# Side-chain swaps in a minibinder against a CSD domain-containing protein

The target was a CSD domain-containing protein from Actinomycetota.

Target sequence: MKTSKLKGIVKWFSPENGFGFIESEHGETGDIFVEYSSILMDGFKVLNKGQKVEFELDKDDRGSIAKKVMAIK

Starting binder sequence: SSKEEVERIIYSTLDEVGMFARRQGSVEALWIFRSAFNKLDLDELLREDLESVRRKMRRFAEEVYREVRRLQ

The predicted pose of the binder on its target:
């Protein structure tokens, strides 16, 4: 897995559930899971649909996850 | 408008089924949700008619409920 930061757009995020999905701009298969604990914005760990983000791609036992997620302009 | 109703069905279903999966308290339930979510084409669903969206979101929810029950 590459350690480069990737860019994507939030497809859906539920503040109540504390998770959502990111669509990668880099052609990754499937949407990338994100939990609020992986978002780097202290006090504002909520993402909105359509929000542009940077993140590090990682994997767990069942697929792609996003780490160190940061909202960008 | 029908576009607003389509969006409401999609996102309310995702929230409800996601909460169900989260409340199971297991990583496996969330993995089931993630797998089912990845079979949806949200961009295409947002352009579909209301009845098609209702049918597809019901199938999504039923898949998650069915697979989670198998964990029990």

All structures and binding effects were predicted rather than measured, and they may be mistaken.

## Tyr11 to Met, Leu14 to Phe, Phe33 to Tyr and Arg34 to Leu

Binder Tyr11, Leu14 and Phe33 surrounded target Trp12, while binder Arg34 lay against target Phe21 and Phe33 and formed a salt bridge with Asp60. As far as predicted binding went, the swaps were highly detrimental. The mutant could not be placed reliably on the target, and the starting design remained the parent. Disturbing both aromatic contacts and a charge pair was the likely cause.

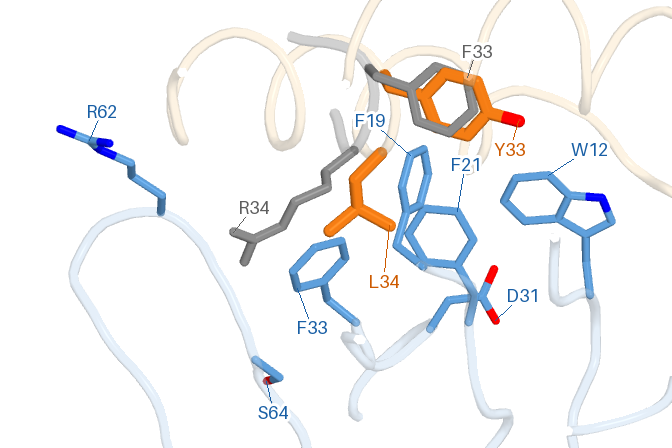
Arg34 to Leu and Phe33 to Tyr, with old side chains gray, new ones orange and target residues, including Trp12, Phe19 and Phe21, blue. Dashes in these pictures mark polar contacts in a single prediction; the text counts only contacts that most of the models share.

## Arg22 to Ser and Arg34 to Tyr

Binder Arg22 touched target Phe19, the Asn17 backbone and Glu35, and binder Arg34 paired with target Asp60. On the matter of replacing both, predicted binding suffered severely. No dependable complex emerged, perhaps because neither serine nor tyrosine can form a salt bridge.

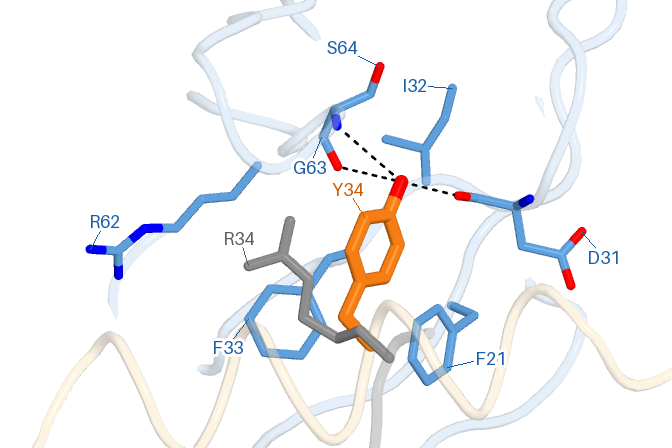
Arg34 to Tyr near target Phe21, Phe33 and Arg62.

## Met19 to Ile and Leu42 to Met

The backbone of binder Met19 hydrogen-bonded to target Asn17, and binder Leu42, in helix 3, grazed target Lys11. Basically, the pair pushed predicted binding downward. Ile19 kept the backbone bond and Met42 settled against Lys11, but binder Asp15 traded target Trp12 for Ser14, and binder Arg22 left target Phe19 and Glu35 for Glu16 and Asn17. These shifts along helix 1 may have outweighed the added contact.

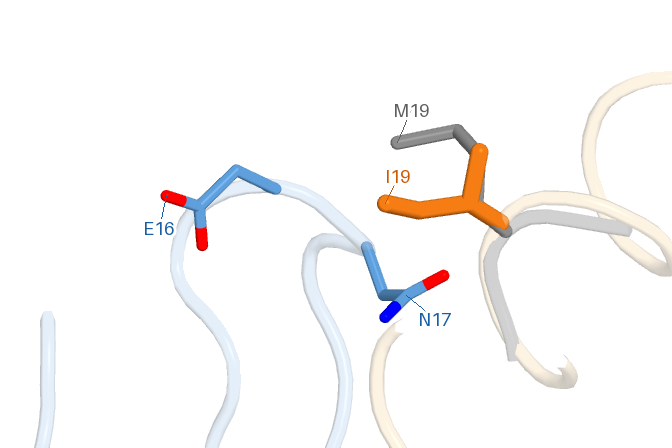
Met19 to Ile beside target Glu16 and Asn17.

## Phe33 to Met and Arg34 to Leu

These neighbours in binder helix 2 together covered target Trp12, Phe19, Phe21 and Phe33. For binding the target, the swaps were predicted to be very harmful, and the mutant had no convincing bound arrangement. Both new side chains were hydrophobic, suggesting that this surface also needed a particular shape or charge.

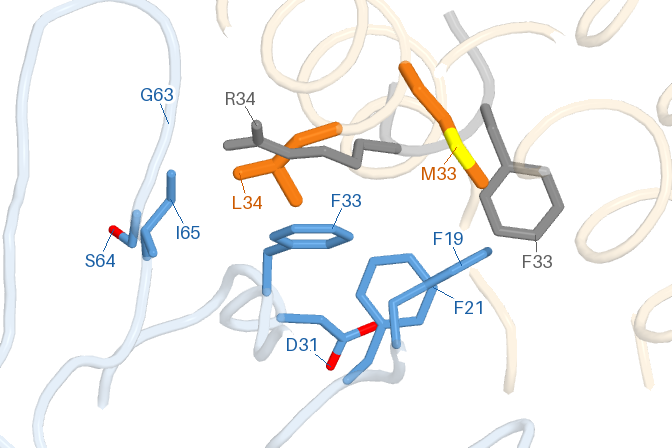
Arg34 to Leu and Phe33 to Met near target Phe19, Phe21 and Phe33.

## Phe33 to Gly and Leu42 to Met

Binder Phe33 rested on target Trp12 and Phe19, while binder Leu42 just reached target Lys11. With these swaps, computed binding suffered greatly, and the binder's placement became uncertain. Glycine was the likelier culprit, since it removes the ring and tends to loosen a helix, but it was not tested alone.

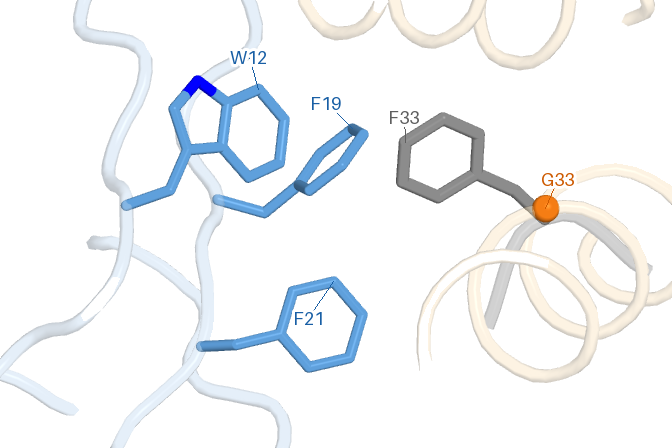
Phe33 to Gly, laid onto the parent's pose, with target Trp12, Phe19 and Phe21.

## Leu14 to Phe and Leu42 to Tyr

Binder Leu14 leaned on target Trp12, and binder Leu42 skimmed target Lys11. Enlarging both pushed predicted binding sharply downward. No reliable contacts remained to explain why, although the rings may have been too bulky for these sites.

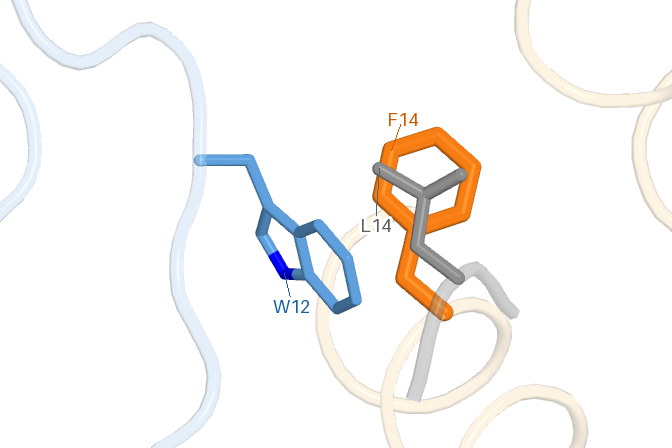
Leu14 to Phe beside target Trp12.

## Val27 to Pro

Val27, near the start of binder helix 2, had no lasting contact with the target. As far as modelled binding went, proline was detrimental. It made no steady contact either. Elsewhere, hydrogen bonds formed to target Lys49 and Ser14, and binder Arg22 lost its salt bridge to target Glu35. These mixed changes did not explain the result.

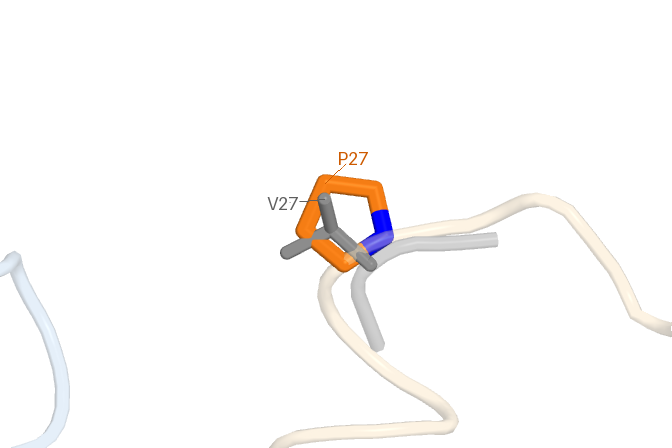
Val27 to Pro, with no target residue near enough to draw.

## Gly18 to Ser

Gly18, in binder helix 1, lay just within reach of target Asn17 and Phe19. On the matter of adding a side chain here, predicted binding suffered. Ser18 met target Trp12 and Phe19 and hydrogen-bonded to Asn17, but binder Asp15 and Met19 lost their backbone bonds to that asparagine. Glycine probably allowed a close approach that even serine disturbed.

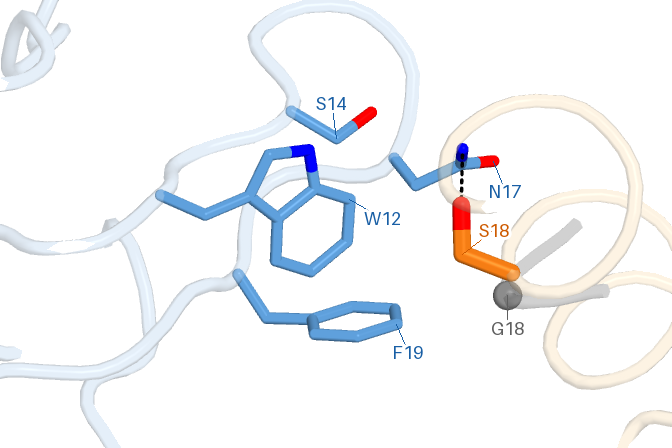
Gly18 to Ser among target Trp12, Asn17 and Phe19.

## Asn38 to Asp

Asn38, in binder helix 2, lightly touched target Asp31. Basically, this single swap pushed predicted binding far downward, leaving no trustworthy complex. Asparagine and aspartate are nearly the same shape, so repulsion between the new carboxylate and Asp31 was the simplest explanation.

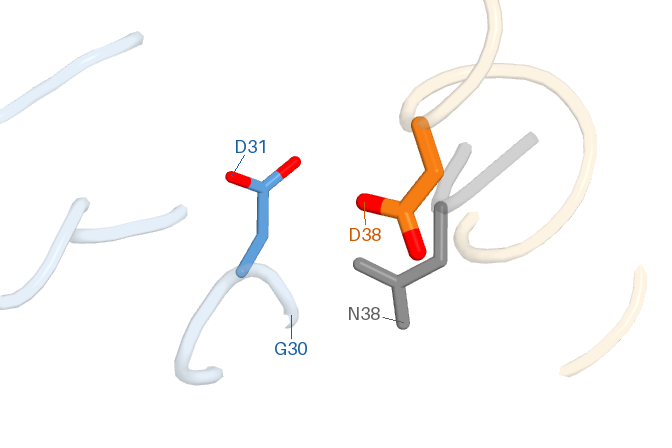
Asn38 to Asp near target Gly30 and Asp31.

## Trp31 to Arg and Asn38 to Ser

Binder Trp31 lay against target Arg62, and binder Asn38 bordered target Asp31. As far as binding the target went, the pair was predicted to be strongly detrimental. The bound geometry was unresolved. Placing one arginine beside another may have been unfavorable, but the two swaps were not separated.

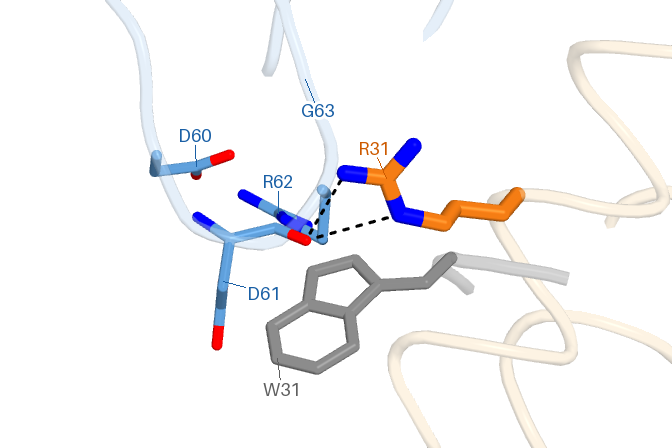
Trp31 to Arg near target Asp60, Asp61 and Arg62.

## Leu14 to Ser, Met19 to Gln, Phe33 to Thr and Phe37 to Tyr

Binder Leu14 and Phe33 touched target Trp12, binder Met19 bonded to target Asn17, and binder Phe37 covered target Phe21 and Asp31. With all four made more polar, predicted binding suffered heavily, and no clear binding mode remained. The small serine and threonine probably left the target's rings poorly covered.

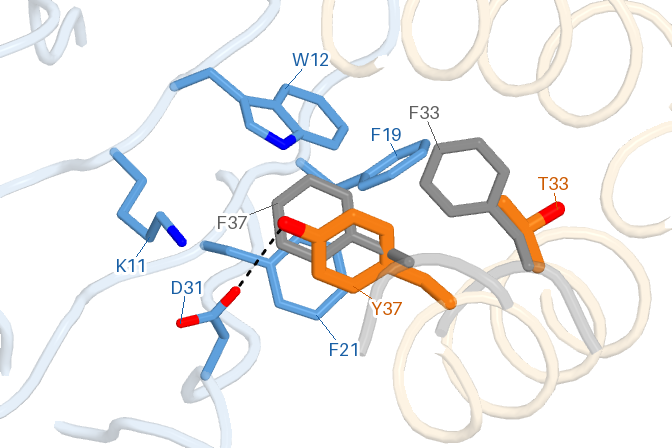
Phe37 to Tyr and Phe33 to Thr near target Trp12, Phe19 and Phe21.

## Arg22 to Lys

From helix 1, binder Arg22 hydrogen-bonded to the backbone of target Asn17, lay on Phe19 and paired with Glu35. Basically, lysine pushed predicted binding upward, and this mutant became the parent. Lys22 bonded to the backbone of target Glu16 and rested against Asn17. The Glu35 salt bridge thus seemed dispensable, and a slimmer cation may have suited this target loop better.

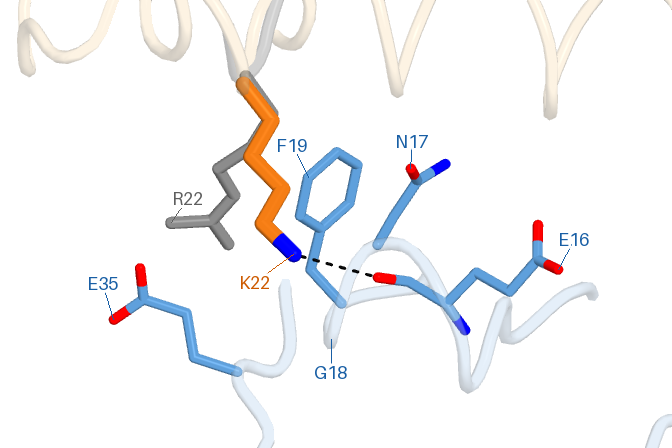
Arg22 to Lys with target Glu16, Asn17, Phe19 and Glu35.

## Tyr11 to Met, Arg34 to Met, Leu42 to Tyr and Asp43 to Arg

In the new parent, Tyr11 touched target Trp12 and Lys49, and binder Arg34 still paired with target Asp60. Binder Leu42 and Asp43 both engaged target Lys11, with Asp43 also near the like-charged target Glu23. For predicted binding, the swaps were highly detrimental, and the mutant lacked a credible placement. Giving up salt bridges to Asp60 and Lys11 may have outweighed any relief near Glu23.

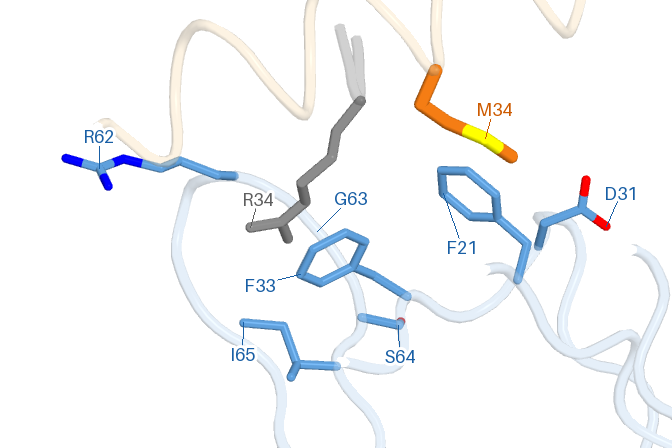
Arg34 to Met near target Phe21, Phe33 and Arg62.

## Gly18 to Phe and Met19 to Val

Binder Gly18 grazed target Asn17 and Phe19, and binder Met19 lay along target Glu16 and Asn17. On the matter of these swaps, modelled binding suffered badly. Phe18 reached target Asn17, Phe19 and Phe33, but Val19 scarcely met Asn17. Target Trp12 lost its contact with binder Leu14 and its hydrogen bond to binder Asp15. As with serine, a side chain at position 18 seemed to gain contacts at its neighbours' expense.

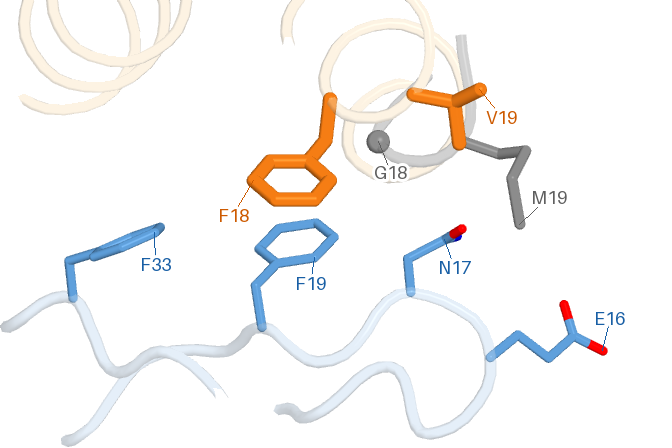
Gly18 to Phe and Met19 to Val near target Glu16, Asn17, Phe19 and Phe33.

## Val27 to Pro and Trp31 to Gly

Binder Val27 had no steady partner, while binder Trp31 leaned on target Arg62. Together, the swaps pushed predicted binding upward, and both were carried forward. The Pro27 backbone hydrogen-bonded to Arg62, which Gly31 only brushed, and binder Asp43 lost its salt bridge to target Lys11. Proline alone had been unfavorable in the earlier parent, so removing the bulky indole may have let Arg62 reach the binder's backbone.

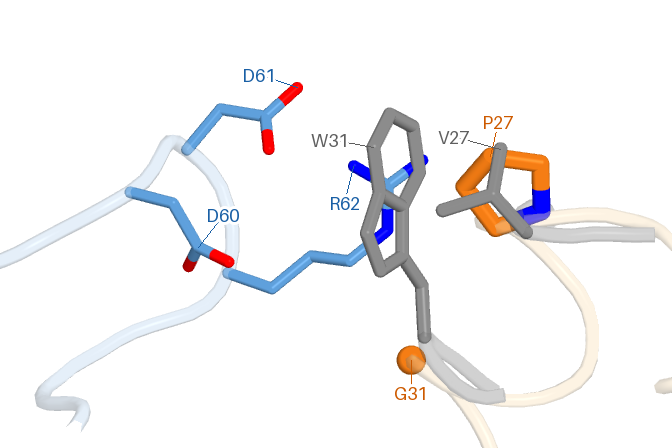
Trp31 to Gly and Val27 to Pro near target Asp60, Asp61 and Arg62.

## Tyr11 to Asp, Glu16 to Asp, Met19 to Arg and Leu46 to Glu

Binder Tyr11 touched target Trp12 and Lys49, and binder Met19 touched target Glu16 and Asn17. The binder's own Glu16 and Leu46 made no steady contact. As far as computed binding went, the set was beneficial, and it gave the next parent.

Binder Arg19 formed a salt bridge with target Glu16, as did binder Glu46 with target Lys49. Asp11 hardly reached Trp12, and Asp16 had no partner. Binder Phe33 gained contact with target Phe21, and binder Phe37 with target Trp12. The complementary charges plausibly helped, though no single swap could be credited.

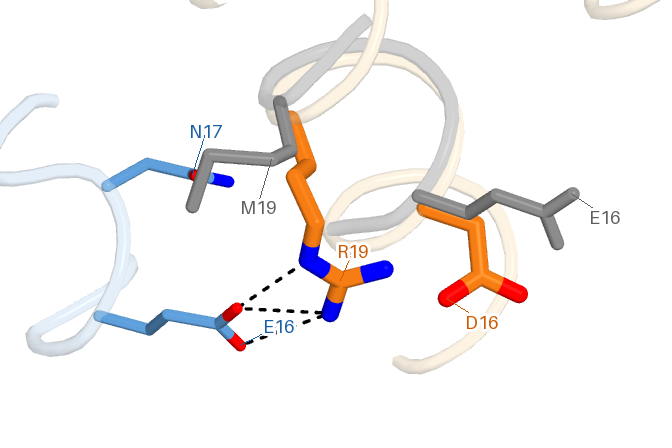
Binder Met19 to Arg and Glu16 to Asp, with target Glu16 and Asn17.

## Ser12 to Thr and Asp49 to Ser

Neither Ser12, in binder helix 1, nor Asp49, in a binder loop, steadily touched the target. On the matter of these swaps, predicted binding was essentially unaffected, and the parent was retained. The new residues also stayed clear of the target, which probably explained the indifference.

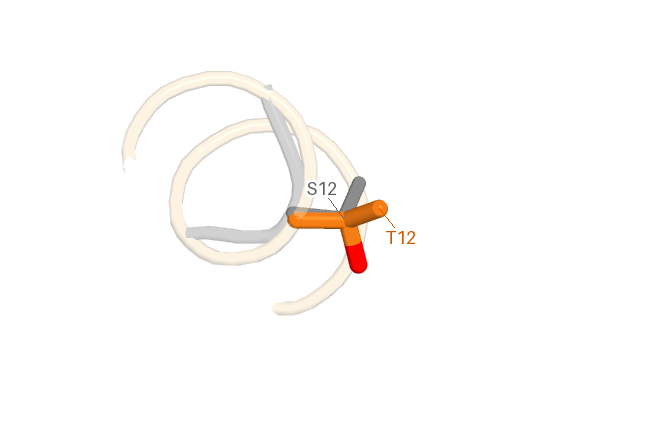
Ser12 to Thr, with no target residue close enough to show.

## Gly18 to Ser, Glu28 to Asn, Arg34 to Gln and Leu42 to Phe

Binder Arg34 lay against target Phe21, Phe33 and Arg62 and paired with Asp60. The other three residues made only glancing contacts. Basically, the swaps pushed predicted binding steeply downward, and no reliable complex was found. Losing the arginine's charge and reach was a likely cause, compounded by a serine already unfavorable on its own.

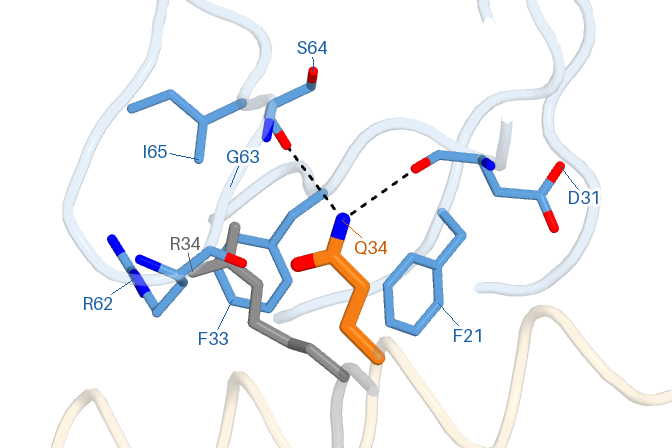
Arg34 to Gln near target Phe21, Phe33 and Arg62.

## Asp15 to Thr and Asn38 to Ser

Binder Asp15 hydrogen-bonded to target Ser14 and, through its backbone, to Asn17. Binder Asn38 bonded to the backbone of target Asp31. As far as binding the target went, the pair was predicted to be beneficial, and both swaps were kept.

Thr15 preserved the backbone bond and rested against target Glu16, Ser38 only grazed Asp31, and binder Asp11 gained a hydrogen bond to target Trp12. Removing a negative charge near Glu16 may have helped, although the serine's share was unknown.

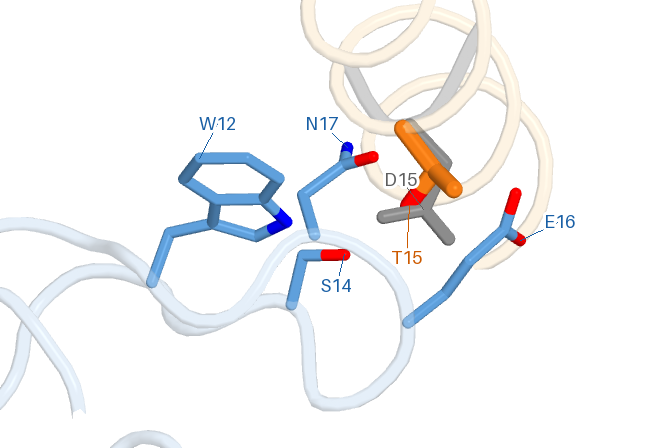
Asp15 to Thr with target Trp12, Ser14, Glu16 and Asn17.

## The resulting design

This last mutant was the best overall and was predicted to bind far better than the starting design. It carried Asp11, Thr15, Asp16, Arg19, Lys22, Pro27, Gly31, Ser38 and Glu46.

Final binder sequence: SSKEEVERIIDSTLTDVGRFAKRQGSPEALGIFRSAFSKLDLDELEREDLESVRRKMRRFAEEVYREVRRLQ

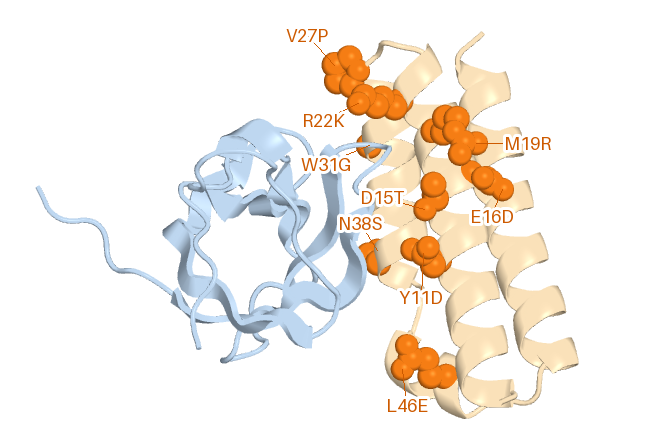
The whole final complex, with the target pale blue, the binder pale orange and side chains that differ from the start as orange spheres.

## What the target wanted from a binder

The predictions favored a hydrophobic cover for target Trp12, Phe19, Phe21 and Phe33, supplied by binder Leu14, Leu30, Phe33 and Phe37. Binder Arg34 added a long side chain that lay over the rings and paired with target Asp60. Every mutant that replaced binder Leu14, Phe33, Arg34 or Phe37 fared far worse, though each carried several swaps, and Leu30 was never varied.

Along the target's Glu16 and Asn17 loop, the predictions favored glycine at binder position 18, neutral threonine at 15, arginine at 19 and lysine at 22. Binder Glu7 and Glu46 complemented target Lys49, and binder Asp11 offered a hydrogen bond partner to target Trp12. Near target Arg62, binder Pro27 and Gly31 were favored as a pair. Of the retained swaps, only Arg22 to Lys showed a predicted benefit in isolation.

The predictions argued against a side chain at binder position 18, a negative charge at 38 facing target Asp31, and thinning the hydrophobic cover. Added contacts tended not to pay when they displaced the existing hydrogen bonds to target Trp12 and Asn17.